A glutamate between two neighbours: designing a minibinder against an N-acetyltransferase domain

The most distinctive residue of this site is a glutamate on a target helix, a negative charge that a binder can answer with a positive charge, a hydrogen bond, or both. It belongs to an N-acetyltransferase domain-containing protein, and the sequence used here may be one domain of it. Every structure and every binding outcome below is computed; none has been measured.

Target sequence: MDIRRAATVAEVVAAEHLFDNPARPEWAERFLTTAGHHLLLAYADGGPAGFVSGVETVHPDKGTEMFLYELAVDEPYRRRGIGRALVERLAALARERGCYGMWVGVDAGNDVALAAYRSAGGKDDGTCTVLTWDFASRDA

Starting binder, 63 residues: MEEILKEAIEVSEKDPKFKWSFEILVEAYLLVAPNRTPEQLEKYIEYLMKRLKSLLEEYRKRQ

The two are predicted to dock like this:
């Protein structure tokens, strides 16, 4: 298993089966060229098997924190420690980038995801309410 | 399948935005192909043709 940070739009598109929706090349380009945005790809059997994404959030009074945004492992490759390895690698990247910490939001009843994050060293730090504003600016 | 590719090539000659996106799909194919069995590659090509069809539909909406 090999974990690498995605560097090109083609690498992102080649891994798009791992996303909820196909990548849009222009959005992938913006992601890759925006400071603090990271996509790590895990390769197994020569192909993309999983990913983790993270965003550095800069605070005027705290410094920089990594937000783990998405984690997915392709079904055939589950239960091989790929998810844990991806989280650990993003944590390592966060330390290299000078982040003071990393956090992720997980649905309260999602015990499988919680177990995966805990196995990678995540510690429970409370709960929150998720609120959303829908501006209808996306292409469905 | 050949008709979709012919149209994609023709559109690429006149629309730089489409050309760039089409080239990304070609590059993605080249990254994936060496690591696939023939059966896996056939499925991936089918997938890429659907993606290309969607790209052509986006182009037509801009016209």
């Amino acid at each position: 298993m090999d974990i690498r940070r995605a560097a090109t739009v083609a690498e992102v598109v080649a891994a798009e089966h791992l996303f909820d929706n196909p990548a849009r090349p222009e959005w992938a380009e913006r992601f890759l060229t925006t400071a603090g945005h990271h996509l790590l790809l895990a390769y197994a059997d020569g192909g993309p098997a999983g990913f983790v994404s993270g965003v550095e959030t800069v605070h005027p009074d705290k410094g920089t924190e990594m937000f783990l945004y998405e984690l997915a492992v392709d079904e055939p490759y589950r239960r091989r420690g790929i998810g844990r390895a991806l989280v650990e690698r993003l944590a390592a990247l966060a330390r290299e980038r000078g982040c003071y910490g990393m956090w992720v939001g997980v649905d309260a009843g999602n015990d499988v995801a919680l177990a995966a994050y805990r196995s990678a060293g995540g510690k429970d730090d409370g709960t929150c309410t998720v609120l959303t504003w829908d501006f209808a600016s996306r292409d469905a | 399948m050949e008709e979709i590719l012919k149209e994609a090539i023709e559109v690429s000659e006149k629309d730089p935005k489409f050309k760039w996106s089409f080239e990304i799909l070609v590059e993605a194919y080249l990254l994936v192909a060496p690591n696939r069995t023939p059966e896996q590659l056939e499925k991936y090509i089918e997938y890429l043709m659907k993606r290309l069809k969607s790209l052509l539909e986006e182009y037509r909406k801009r016209q």

The glutamate is the target's Glu16. In the modelled starting complex, the binder's Tyr47 hydrogen-bonds to it and the binder's Arg51 forms a salt bridge with it, while also resting against the target's Pro22 and hydrogen-bonding through its side chain to the backbone of Ala23. Both binder residues lie on helix 3. Helix 2 covers the rest of the site: Trp20 lies against the target's Pro25, Glu26 and Glu29; Ile24 against Val9, Val13 and Pro25; Ala28 against Val13 and Ala14; Leu31 against Ala10 and Glu11. At the end of that helix, Asn35 reaches the backbone of Gly46. Each step below mutates the current lead, and a variant replaces the lead only if it is predicted to bind better.

The first step is the mutation T37S, in the loop between helices 2 and 3. The predicted grip of the T37S variant on the target neither tightens nor loosens, so the starting design stays the lead. Neither the threonine nor the serine holds a steady contact with the target. The exchange removes one methyl group and keeps the hydroxyl, which probably matters little at a position that touches nothing firmly.

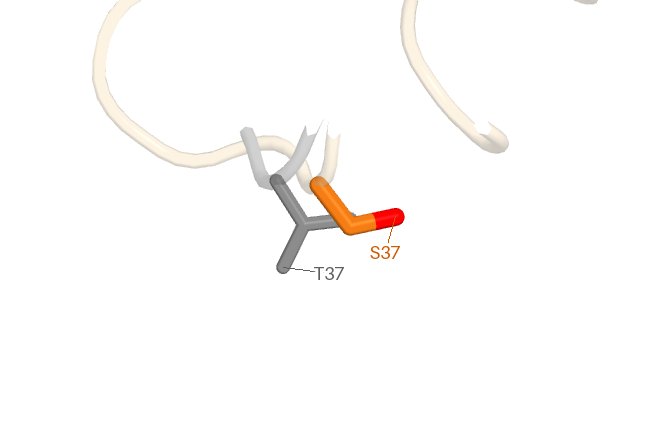
T37S in close-up, with the old side chain in gray and the new one in orange; no target residue (blue elsewhere) is close enough to be drawn. Each close-up shows one of several predicted models, with close polar atoms joined by dashes; the text follows the consensus of the predictions, so the two can differ.

The next step is A28P, in the middle of helix 2. The A28P variant binds the target worse, probably, and is set aside. The alanine sits against the target's Val13 and Ala14, whereas the model cannot place the proline variant with any confidence. Proline fits poorly inside a helix, so the likely trouble is damage to the helix that carries much of the interface.

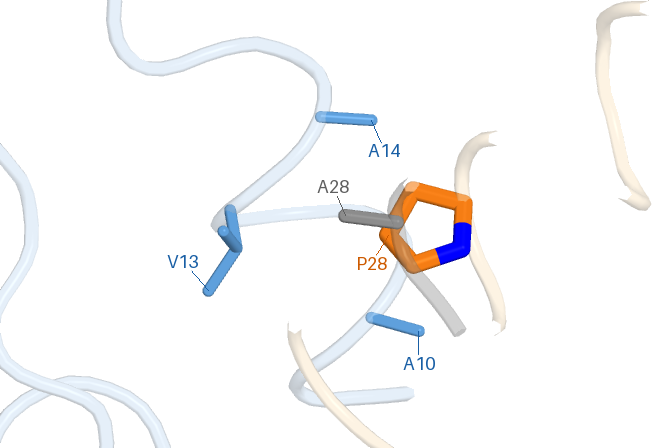
A28P beside the target's Ala10, Val13 and Ala14.

The third step is I24S, one helical turn before Ala28. By the model's reckoning, the I24S variant is a stronger binder than the current lead, and it becomes the new one. The isoleucine lies against the target's Val9, Val13 and Pro25; the serine keeps only Pro25. The binder's Lys17 also comes near the target's Arg24, a pairing of like charges that should not help. The contacts therefore do not explain the gain. They show only that this position can give up greasy surface and still be predicted to improve.

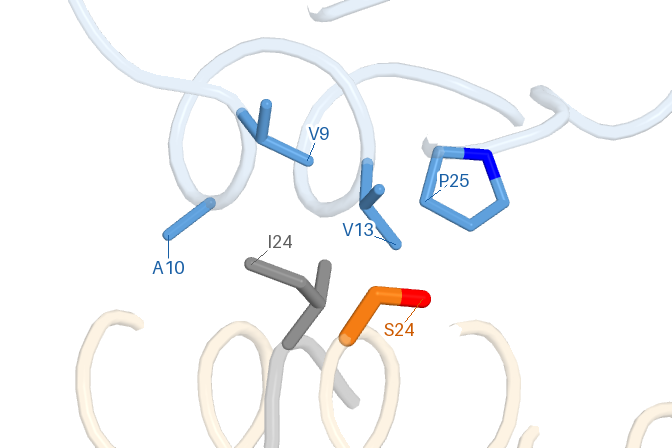
I24S beside the target's Val9, Ala10, Val13 and Pro25.

The fourth step joins R36M, in the loop, with Q40N, on helix 3. For this pair the predicted binding call is far improved relative to the current lead, and both mutations are carried forward. Residue 36 only grazes the target's Asp45 loop, as arginine or as methionine. Residue 40 changes more: the glutamine has no steady partner, while the asparagine hydrogen-bonds to the target's Tyr77. Nearby, Thr37 now rests against Asp45, and Tyr47 adds the target's His17 to its contacts. The new polar contact probably contributes, but the two mutations were not tried apart, so neither can claim the gain.

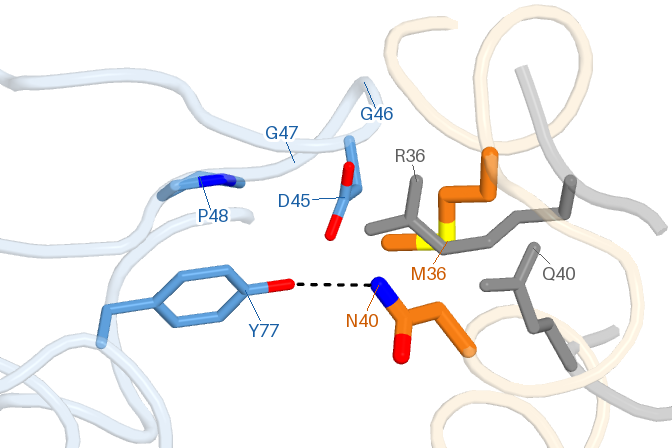
R36M and Q40N beside the target's Asp45, Gly46, Gly47, Pro48 and Tyr77.

Next comes another pair, L31F on helix 2 and R51F on helix 3. The predicted grip of the L31F, R51F variant on the target loosens greatly, and the lead stands. Leucine 31 covers the target's Ala10 and Glu11, and Arg51 holds Glu16, Pro22 and the backbone of Ala23. Neither phenylalanine is placed confidently. Phenylalanine has no charge with which to answer Glu16, a plausible part of the loss, though this pair alone cannot divide the blame.

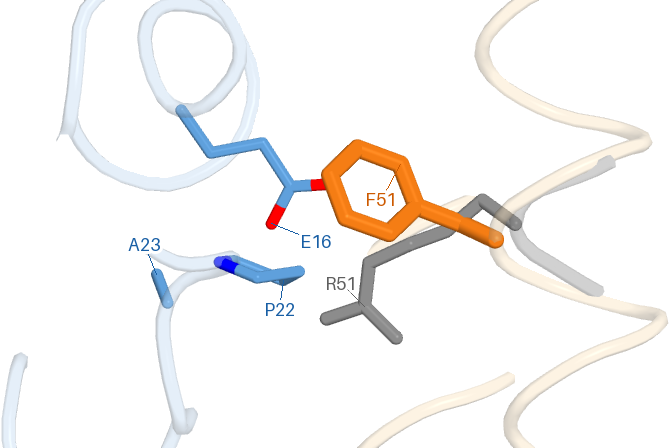
R51F, with the variant laid onto the earlier design's pose, beside the target's Glu16, Pro22 and Ala23.

The step after that pairs W20R, near the start of helix 2, with N40Q, which restores the original glutamine. The W20R, N40Q variant binds the target worse, probably, so neither mutation is kept. Arg20 still touches the target's Pro25 and gains a salt bridge with Glu29, but loses the tryptophan's contact with Glu26. Gln40 gives up Tyr77 for the backbone of Asp45, and Thr37 no longer rests against Asp45. The new salt bridge apparently does not make up for the broad aromatic surface and the altered loop contacts, taken together.

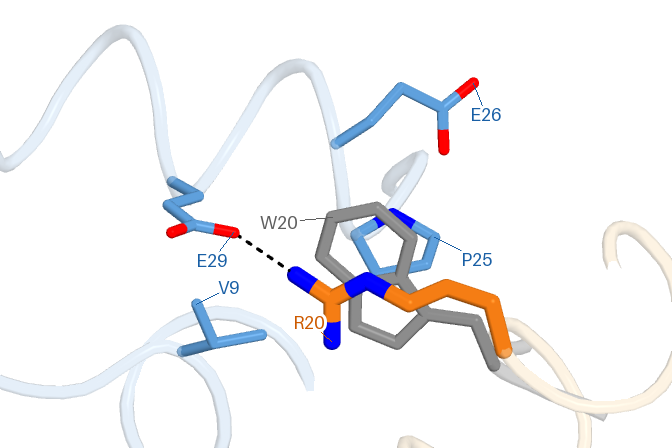
W20R beside the target's Val9, Pro25, Glu26 and Glu29.

The same position is now tried alone, as W20Y. By the model's reckoning, the W20Y variant is as good a binder as the current lead, which therefore stays as it is. The tyrosine keeps the contacts with the target's Pro25 and Glu26, and it exchanges the tryptophan's packing on Glu29 for a hydrogen bond. An aromatic ring is retained and a polar contact gained, which may be why the smaller side chain costs nothing.

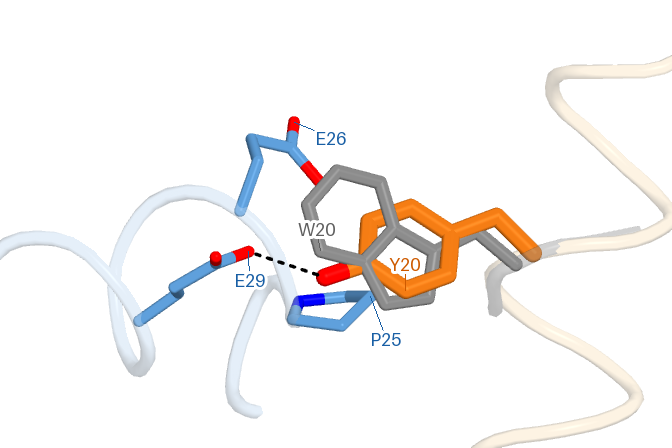
W20Y beside the target's Pro25, Glu26 and Glu29.

The following step is S21I, next to Trp20 on helix 2. For S21I the predicted binding call is improved relative to the current lead, and the isoleucine is carried forward. The serine merely brushes the target's Pro25, while the isoleucine lies firmly against it, a larger nonpolar side chain meeting a nonpolar partner. Further off, Thr37 gains a backbone-to-backbone hydrogen bond with Asp45, and the side chain of Asn40 turns from Tyr77 to the backbone of Asp45. The added nonpolar contact is the likeliest reason for the gain.

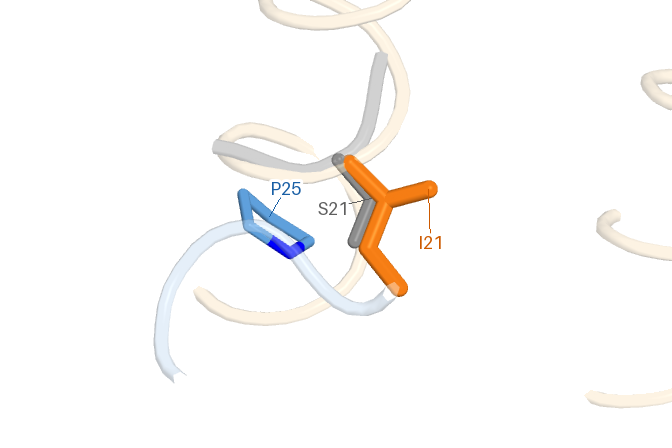
S21I beside the target's Pro25.

Position 21 is then changed again, by I21L. The predicted grip of the I21L variant on the target loosens greatly, and the isoleucine stays. Leucine has the same atoms as isoleucine, branched differently, and it too lies against the target's Pro25. The listed contacts do not account for so large a fall.

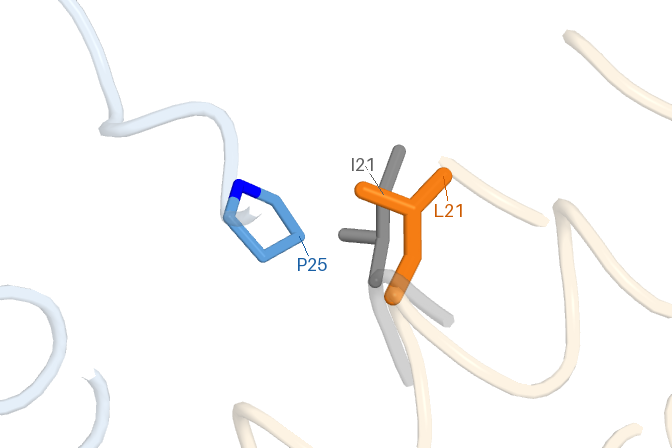
I21L beside the target's Pro25.

The next step repeats I21L and adds L31V, further along helix 2. The I21L, L31V variant binds the target far worse, probably, and the lead is unchanged. Leucine 21 again meets Pro25, but Val31 just skims the target's Ala10 and Glu11, where the leucine sits closely. Contacts from Val32 to Ala14, Asn40 to the backbone of Asp45 and Tyr47 to His17 also disappear. Valine is shorter than leucine and probably fills the space less well, yet I21L alone is already predicted to be very costly, so the share due to L31V stays unknown.

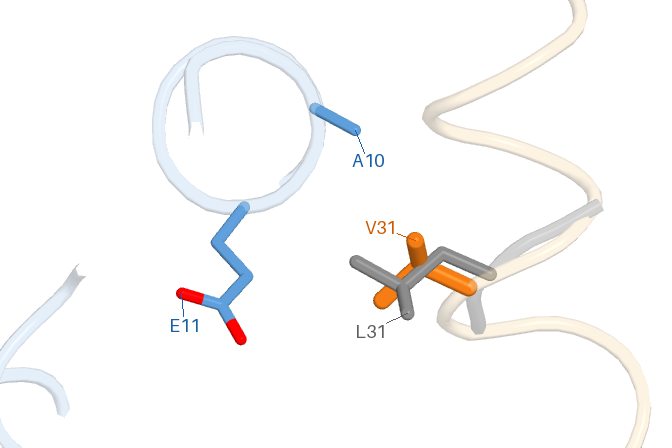
L31V beside the target's Ala10 and Glu11.

Now S24A and A28L are made together on helix 2. By the model's reckoning, the S24A, A28L variant is a far weaker binder than the current lead, and neither mutation is kept. In the lead, Ser24 touches the target's Pro25 and Ala28 lies against Val13 and Ala14; in the variant, neither new side chain has a trustworthy position. Leucine is much bulkier than alanine and may crowd the helix surface at position 28, but the pair does not separate its effect from that of S24A.

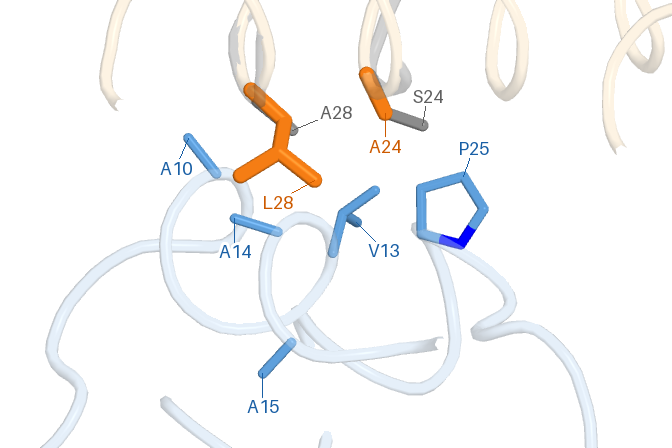
A28L and S24A, with the variant laid onto the earlier design's pose, beside the target's Ala10, Val13, Ala14, Ala15 and Pro25.

Position 21 returns with I21M. For I21M the predicted binding call is weakened relative to the current lead, which keeps its isoleucine. The methionine reaches both Val13 and Pro25 of the target, and Asn40 regains Tyr77. Against that, Ser24 loses Pro25, Val32 loses Ala14, and Thr37 loses its backbone hydrogen bond with Asp45. Methionine's longer, more flexible chain may be harder to accommodate here, despite its extra contact.

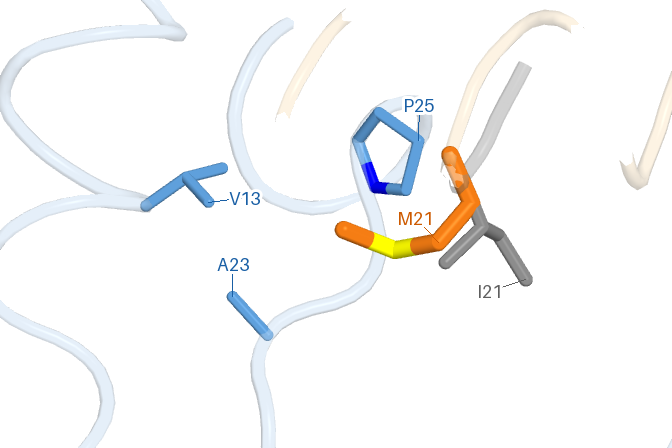
I21M beside the target's Val13, Ala23 and Pro25.

The next step is L31F, this time alone. The predicted grip of the L31F variant on the target loosens, and the leucine remains. The phenylalanine still lies against the target's Glu11, but trades Ala10 for Tyr43. The larger ring probably does not fit the space that leucine fills beside Ala10.

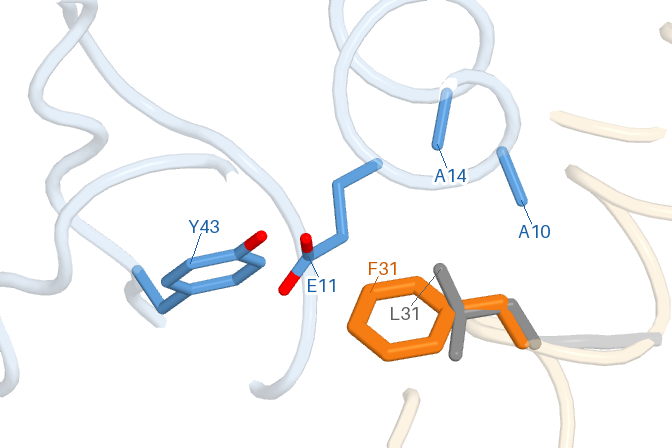
L31F beside the target's Ala10, Glu11, Ala14 and Tyr43.

The following step combines L25M, on helix 2, with Y47W, on helix 3. The L25M, Y47W variant binds the target worse, probably, and the lead holds. Residue 25 touches the target's Val13 and Glu16 only lightly, before and after. Trp47 spreads over Glu16, His17 and Pro22, but the tyrosine's hydrogen bond to Glu16 is gone, and so is the salt bridge from Arg51. More aromatic surface seems not to repay the lost polar contacts at Glu16, though L25M may also play a part.

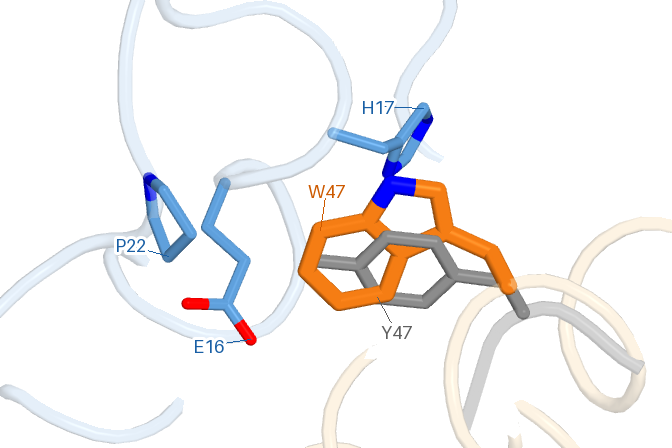
Y47W beside the target's Glu16, His17 and Pro22.

Next, A28L appears again, now beside Y47R. By the model's reckoning, the A28L, Y47R variant is a far weaker binder than the current lead, and it is dropped. The alanine's contacts with the target's Val13 and Ala14, and the tyrosine's with Glu16 and His17, give way to side chains the model cannot settle. Leucine's bulk is again a possible cause, but Y47R changes at the same time, so the fault cannot be assigned.

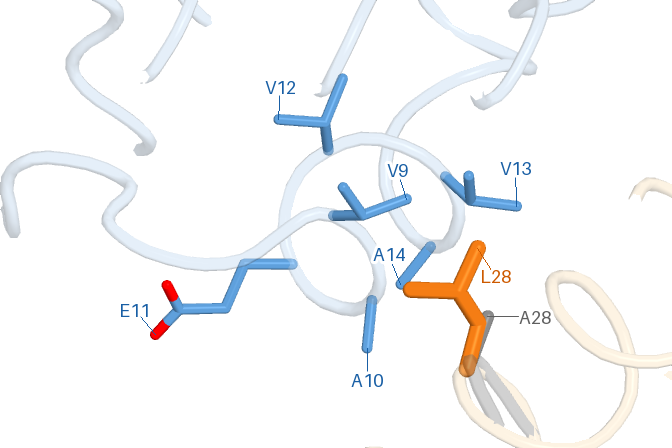
A28L, with the variant laid onto the earlier design's pose, beside the target's Val9, Ala10, Glu11, Val12, Val13 and Ala14.

Then T37S returns together with R51Y. For this pair the predicted binding call is far weakened relative to the current lead, which stands. In this lead, Thr37 rests against the target's Asp45 and bonds to it backbone to backbone, while Arg51 holds Glu16, Pro22 and the backbone of Ala23. Neither replacement is placed with confidence. Tyrosine cannot supply arginine's positive charge to Glu16, a likely part of the loss, but T37S is not cleared, because residue 37 now has contacts it lacked in the starting design.

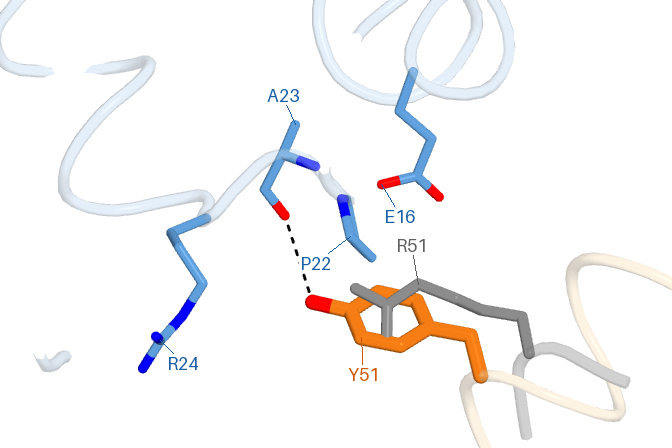
R51Y beside the target's Glu16, Pro22, Ala23 and Arg24.

That is the last step. The overall best design carries S21I, I24S, R36M and Q40N, and it is predicted to bind far better than the starting binder.

Final binder: MEEILKEAIEVSEKDPKFKWIFESLVEAYLLVAPNMTPENLEKYIEYLMKRLKSLLEEYRKRQ

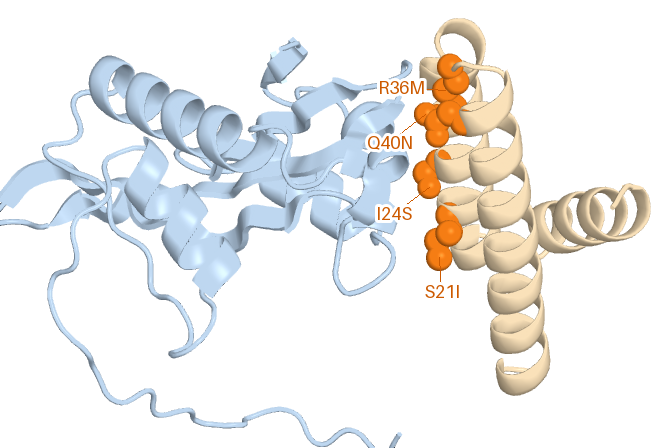
The whole final complex, with the target in pale blue, the binder in pale orange, and the side chains that differ from the start as orange spheres.

What does this target want from a binder? Around Glu16, the predictions favor arginine at binder position 51 and tyrosine at 47, one bringing charge and the other a hydrogen bond. Every replacement tried at either position came out worse, though always alongside a second mutation. Around Pro25, they favor an aromatic side chain at 20, where tryptophan and tyrosine are about equal, and isoleucine at 21, ahead of serine, leucine and methionine. Serine is preferred to isoleucine at 24, for reasons the contacts leave open.

Against the helix surface near Ala10 and Ala14, the predictions favor leucine at 31, with phenylalanine worse on its own, and small alanine at 28. Proline at 28 is best avoided; leucine there is suspect, having failed twice in company. By the Asp45 loop, methionine at 36 and asparagine at 40 are favored as a pair, their separate merits unknown. The broader lesson is that extra contacts are a poor guide by themselves: here, a salt bridge at 20, a wider ring at 47 and a longer reach at 21 all appear in variants predicted to be weaker.